# Mutating a minibinder against ribosomal protein uS5

The binder covered a patch of small ribosomal subunit protein uS5 where a helix lies beside a set of strands. This surface mixes nonpolar side chains, such as valine, proline and leucine, with charged residues and exposed backbone groups.

The target sequence, possibly a single domain of the protein: MSNIGRNVSGDLKEKLISVNRVSKTVKGGRIFSFSALTVVGDGHGKVGFGYGKAREVPSAIQKAMEKARRNMIQVPLNNGTLQYSVTGSYTGSYIFMKPASNGTGIIAGGAMRSVLEVAGVHNVLAKTYGSTNPINVVRATMLVLESMKSPEMIALKRNKLVKEILENSYL

The starting binder, a helical design of 68 residues: SQSRRNFMARIELLKRMQKKLPEDEYMRLVQLMIGIEPSEVVRVVRKAEGMGPDEALALVEEALAANQ

Structure prediction before any mutation:
């Protein structure tokens, strides 16, 4: 029994969502670099994304992967789906996600689908509105997932609020 | 782990092809790999490396599995 400090999953899932050439105007002309967007997850609610830039594509992808691994969140899933319907937005990208029953699968657009797959969501109905820019869609998706609360977390918050109300009553 | 081996195979393939393709063809290869266009990726790799179809397929399959 020596699993202390070991990952629950021994293998992280990784998906490359996009690679783009980017330019920057500097003194003396333009320089070109590459950006990469990746997502990683353990398939059990742990998910992260990374956006990396480098002068070469492989380096940009490696940087994005490193950032994704360092900046992961835990999403409280409900039997392979979400806790409740949520909406969110980031820079002109609007998303909607809804829990779905077993057997539905992941019904989502490309970038959002990649995030949900690595997070371990197996059943979900999701739509993107507005801009389909992959980085904005991923950021909106991550913001929404990060905000998700389980019934247990909601109960703990409710108990804290009740305590605060009682304390104010005795002023 | 298999996921990490697949990721590194993709990185190595991209490093090899960067040295052999002009930028426009290289970026097309990158997009083909994101979109998981295996026959087209194999065709590009065969031409660039001068390798046989079975060798190219084996190399490309591991690299594309990373995006599954």

All structures and binding outcomes here were predicted by computer, and none was measured in an assay. Each mutant was made from, and compared with, the best design so far, called the reference. At first this was the starting binder.

## 1. N67I

Near the binder's C-terminus, N67 formed hydrogen bonds through its backbone to target K15 and also to the backbone of target L16. Replacing it with isoleucine was predicted to be tolerated, with no clear gain, so the reference stayed. I67 kept the bond to K15 and lost the one to L16, which suggests that the latter contributed little.

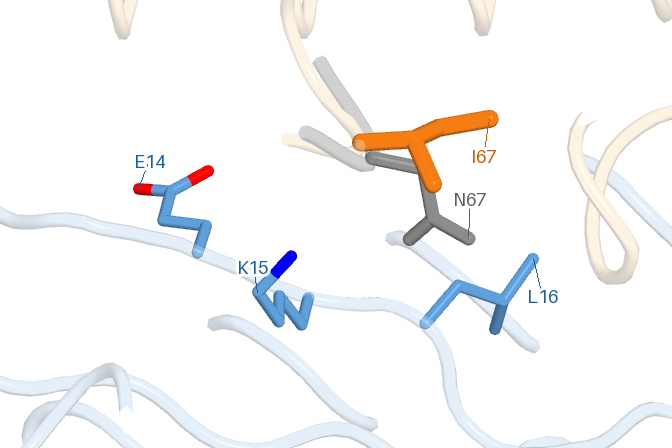
N67I beside target E14, K15 and L16, with the old side chain in gray, the new one in orange and target residues in blue. Each close-up shows one of several predicted models, with close polar atoms joined by dashes; the description keeps to bonds found in a majority of the models.

## 2. I11L

I11, in the binder's first helix, rested against target P58, I61 and Q62. The change to leucine was predicted to be harmful and was dropped. The mutant could not be placed confidently on the target. Leucine is as large and nonpolar as isoleucine but branches farther from the backbone, so shape probably mattered here.

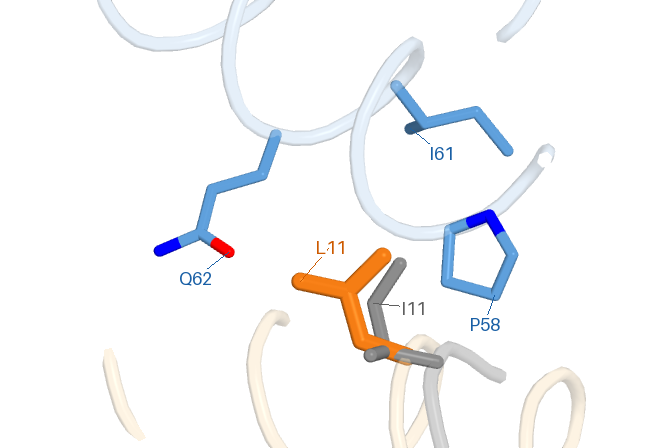
I11L with target P58, I61 and Q62.

## 3. L14Y

One turn along the same helix, binder L14 only grazed target V57, P58 and I61. The predicted effect of tyrosine here was strongly negative, and no reliable complex emerged. Such light contacts do not explain so large a loss. Leucine may have been a close fit between the binder's own helices and the target, a role that a bulky ring could not fill.

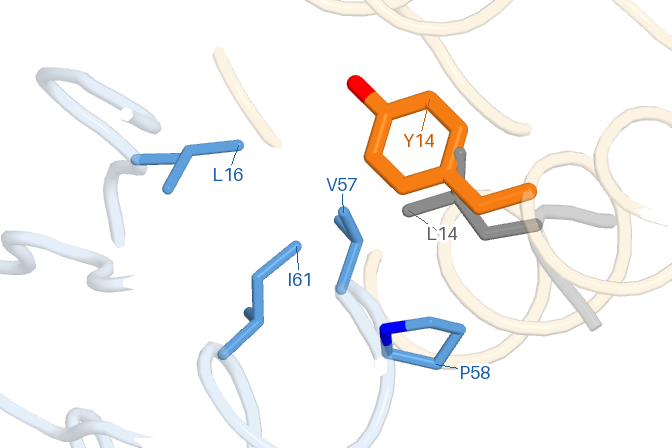
L14Y with target L16, V57, P58 and I61.

## 4. K15L

Binder K15, also in the first helix, lay against target P58. Leucine in its place was predicted to be damaging, and the binding arrangement became uncertain. Lysine can lay its hydrocarbon stem on a proline ring while its charged tip stays in water. The shorter, branched leucine may have been unable to match that.

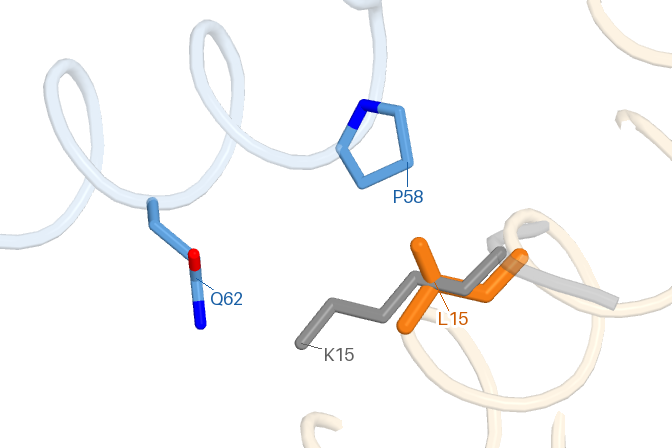
K15L with target P58 and Q62.

## 5. I34L

I34 sat in the loop after the binder's second helix, touching the target strand at L16, S18 and V19. Mutation to leucine was predicted to be severely damaging, and the reference was kept. No trustworthy pose was found. As the nonpolar character was unchanged, the likely issue was how isoleucine's shape fitted the strand or supported the loop.

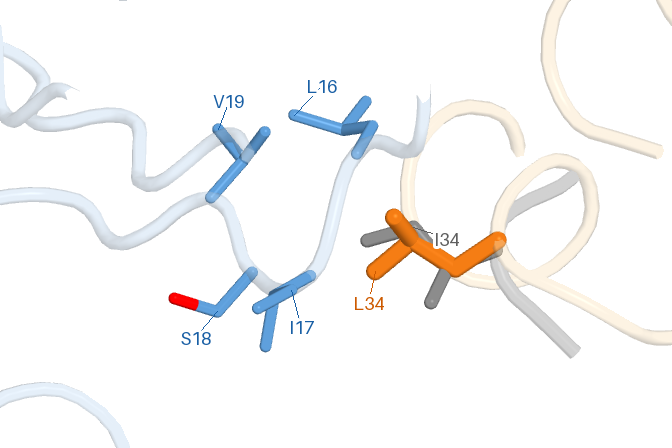
I34L with target L16, I17, S18 and V19.

## 6. L14F

This mutant put phenylalanine at binder position 14, where leucine brushed target V57, P58 and I61. It was predicted to be very harmful, again leaving the complex poorly defined. Phenylalanine lacks tyrosine's hydroxyl, so that group alone could not account for the earlier result. Neither ring seemed able to reproduce leucine's fit.

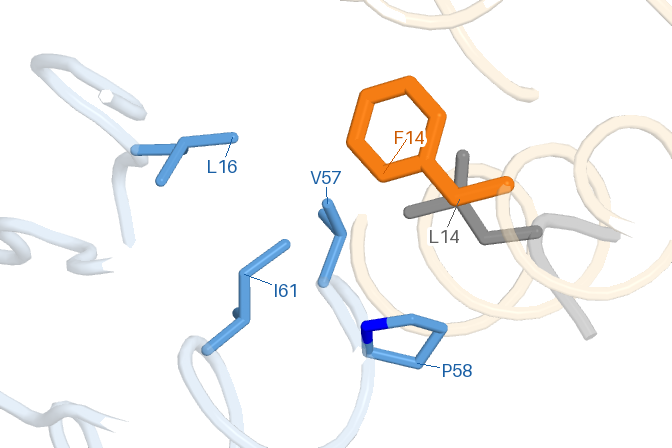
L14F with target L16, V57, P58 and I61.

## 7. Q18Y

Toward the end of the binder's first helix, Q18 leaned on E56 in a target loop. Tyrosine had a large negative predicted effect, and the mutant had no dependable placement. A slim, flexible, polar side chain plausibly suited this acidic neighbor better than a rigid ring did.

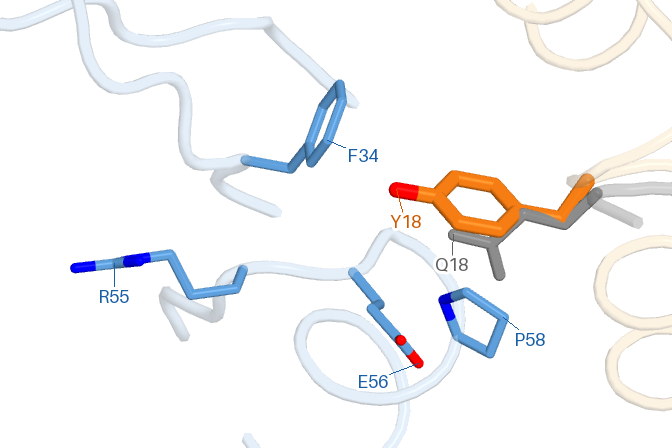
Q18Y with target F34, R55, E56 and P58.

## 8. E23F

E23, in the binder's second helix, formed a salt bridge with target R21. Phenylalanine was predicted to be harmless but offered no real advantage, and it was not carried forward. The new ring packed against target R21 and F34. Aromatic rings pair well with both arginine and other rings, so this packing may have roughly repaid the lost charge pair.

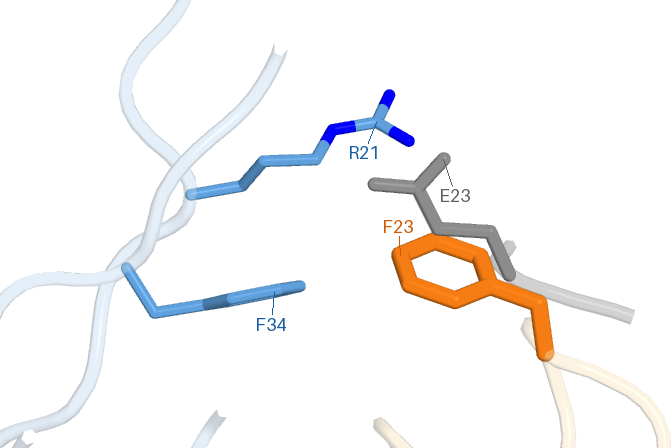
E23F with target R21 and F34.

## 9. L14A

Here binder L14, with its glancing contacts to target V57, P58 and I61, was trimmed to alanine. The mutation was predicted to be highly damaging, and no convincing complex remained. With both larger and smaller residues faring badly, leucine appeared to fill a space of a particular size, perhaps partly within the binder's own core.

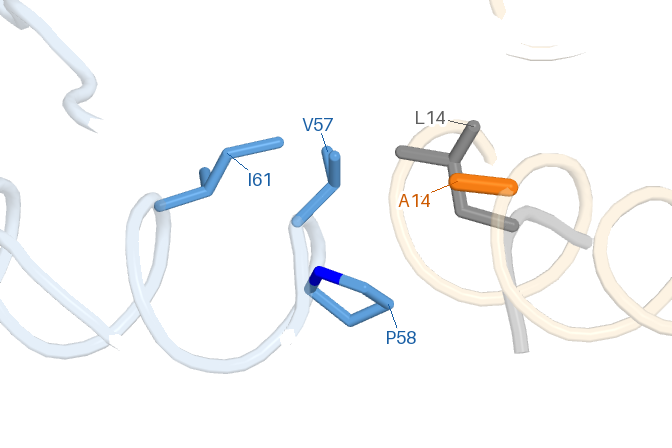
L14A with target V57, P58 and I61.

## 10. P38I

P38, at the start of the binder's third helix, had no consistent contact with the target. Changing it to isoleucine was predicted to be advantageous, and this mutant became the reference.

I38 made no consistent contact either, and binder N67 lost its hydrogen bond to the backbone of target L16, so the contacts do not explain the gain. Removing proline frees a backbone NH and relaxes a constraint on the chain, which might have helped the preceding loop settle.

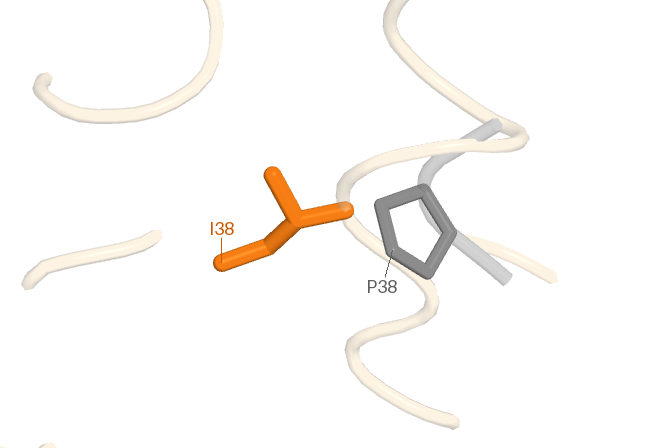
P38I, with no target residue near enough to be drawn.

## 11. I34L

In the reference carrying P38I, binder I34 still touched target L16, S18 and V19, and it was again changed to leucine. The predicted effect was sharply negative, with no reliable pose. The nearby mutation had apparently not eased the preference for isoleucine's shape.

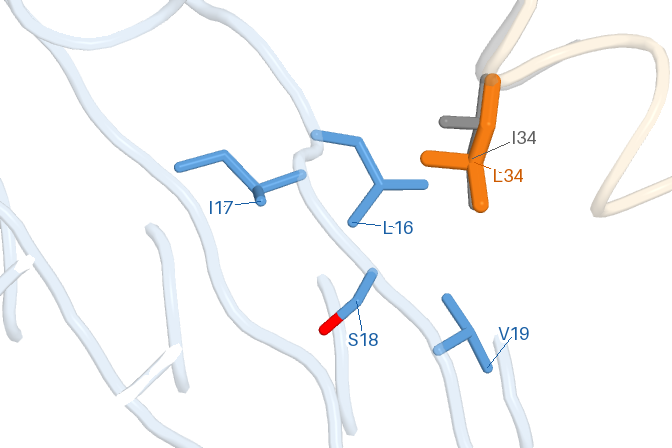
I34L in the P38I background, with target L16, I17, S18 and V19.

## 12. Y26F

Y26, in the binder's second helix, packed against target V57. Removing its hydroxyl to give phenylalanine was predicted to be helpful, so Y26F joined P38I in the reference.

F26 kept the contact with V57, and binder N67 regained its hydrogen bond to the backbone of target L16. Valine's side chain offers a hydroxyl no bonding partner, so a purely nonpolar ring was probably easier to bury against it.

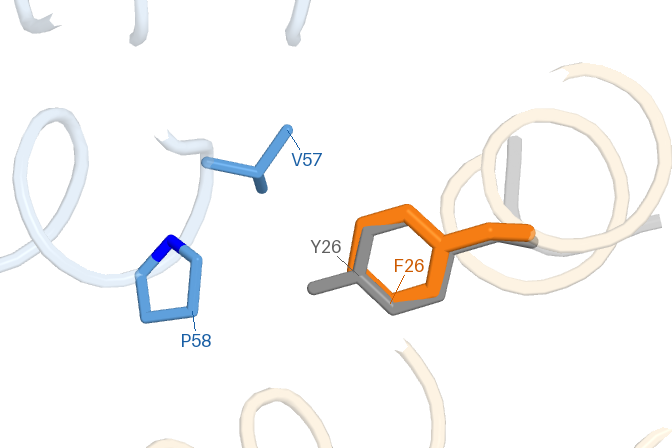
Y26F with target V57 and P58.

## 13. I34L

With P38I and Y26F in place, binder I34 contacted target I17 as well as L16, S18 and V19. Leucine was once more predicted to be very harmful, and the mutant could not be positioned with confidence. The same result in three backgrounds strengthened the inference that this site distinguished between the two isomers.

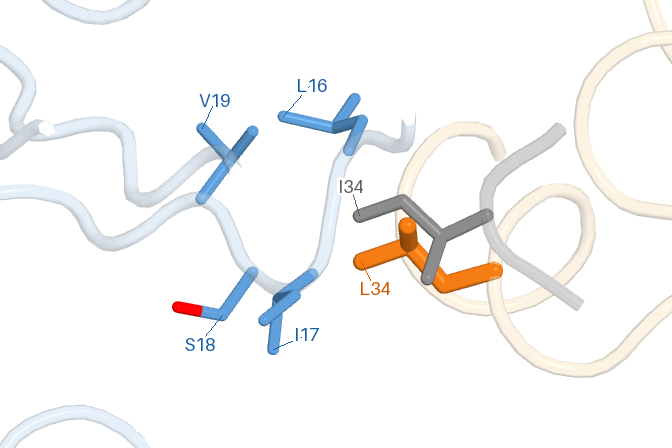
I34L in the P38I and Y26F background, with target L16, I17, S18 and V19.

## 14. I11Y

Binder I11, still lying on target P58, I61 and Q62, was replaced with tyrosine. This was predicted to be severely damaging, and no well-defined complex resulted. Together with the milder loss for leucine, it suggested a snug site on the target helix that preferred a compact side chain branching close to the backbone.

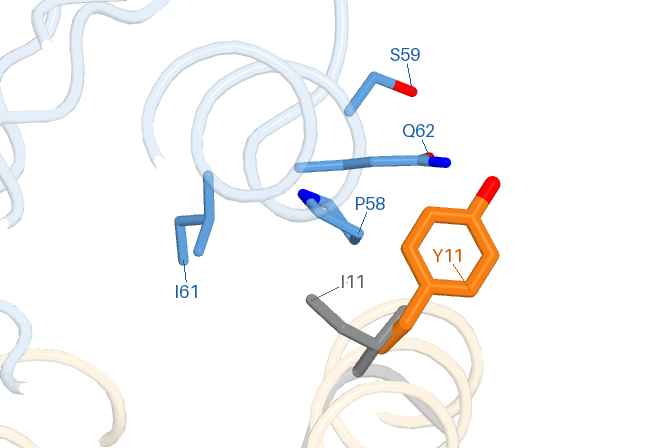
I11Y with target P58, S59, I61 and Q62.

## 15. I34E

Glutamate was next placed at binder position 34, where isoleucine lay along the target strand from L16 to V19. A strongly negative effect was predicted, and the pose was unresolved. Glutamate lacks isoleucine's shape, as leucine did, and a charge beside these mostly nonpolar residues would probably carry a further cost.

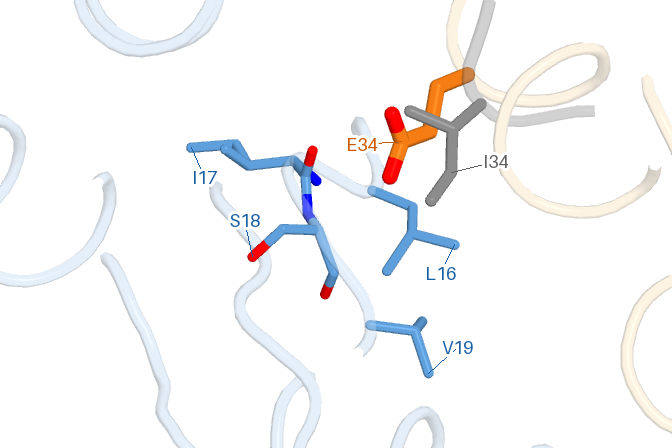
I34E with target L16, I17, S18 and V19.

## 16. F7L

F7, early in the binder's first helix, spread across target E14, I61, Q62 and M65. Leucine was predicted to be highly damaging and was rejected. Of those contacts, L7 retained only M65. The broad ring had reached from the target's strand to its helix, a span that the smaller side chain seemed unable to cover.

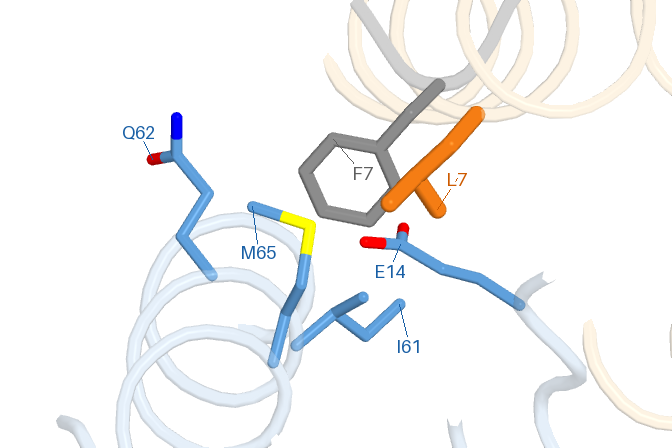
F7L with target E14, I61, Q62 and M65.

## 17. A48T

A48, in the binder's third helix, had no regular contact with the target. Threonine there was predicted to be advantageous, and the mutant became the reference.

T48 had no regular contact either, but the binder shifted on the target. Binder M8 gained packing against target Q62, and binder L14 against target P58, while binder F7 and I11 lost touch with target I61. Binder R10 moved close to the like-charged target R69, and binder R4 moved away from it. The effect was presumably indirect, perhaps through altered packing among the binder's helices, though the contacts do not establish why the new pose was preferred.

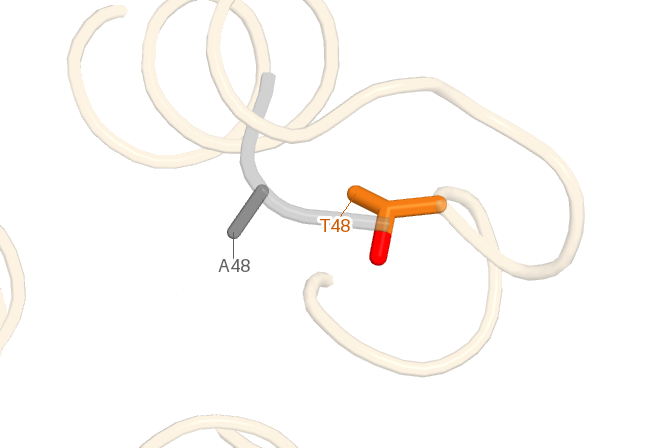
A48T, with the previous binder laid onto the new pose and no target residue near enough to be drawn.

## The final design

The best design combined P38I, Y26F and A48T. It was predicted to bind far better than the starting binder, and its interface was modelled with confidence.

Its sequence: SQSRRNFMARIELLKRMQKKLPEDEFMRLVQLMIGIEISEVVRVVRKTEGMGPDEALALVEEALAANQ

In this complex, the binder's first helix lay along the target helix, and its second helix covered target L16, V19, F34 and V57. Binder G35 and I38 formed backbone-to-backbone hydrogen bonds with target L16 and E14, respectively. I38 now also packed against target E14 and M65, contacts not seen when it was introduced. Salt bridges linked binder R10 to target D11 and E14, binder E23 to target R21, and binder E37 to target K13.

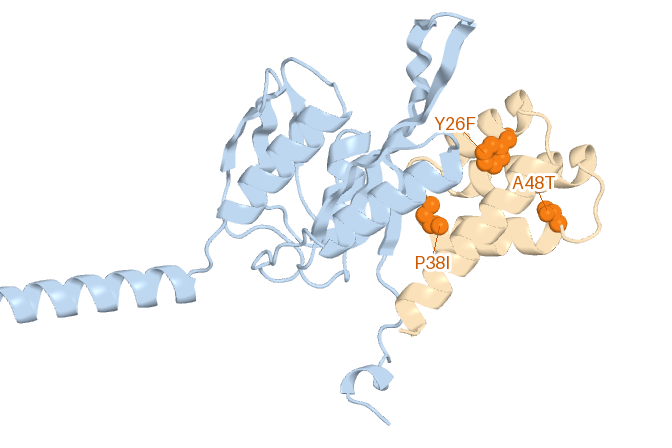
The whole final complex, with the target in pale blue, the binder in pale orange and the side chains that differ from the start as orange spheres.

## What this target wants from a binder

The predictions favor closely fitted nonpolar side chains at the heart of the interface. Against the target helix, they favor a broad ring at binder position 7, over Q62 and M65, with isoleucine at 11 and leucine at 14 beside P58. Phenylalanine is preferred to tyrosine at binder position 26, against target V57. On the target strand around L16 and I17, binder position 34 calls for isoleucine.

At the edges, the predictions favor keeping the flexible, polar K15 and Q18 of the binder near target P58. Binder position 23 can meet target R21 with either glutamate or phenylalanine, and position 67 accepts asparagine or isoleucine. Isoleucine at 38 and threonine at 48 are also favored, although neither had steady target contact when introduced.

The changes to avoid, by these predictions, are tyrosine at binder position 11 or 18, a ring at 14, a smaller side chain at 7 or 14, and glutamate at 34. Leucine is also disfavored at 11, 15 and 34, so on this surface a nonpolar side chain appears to need the right shape as well.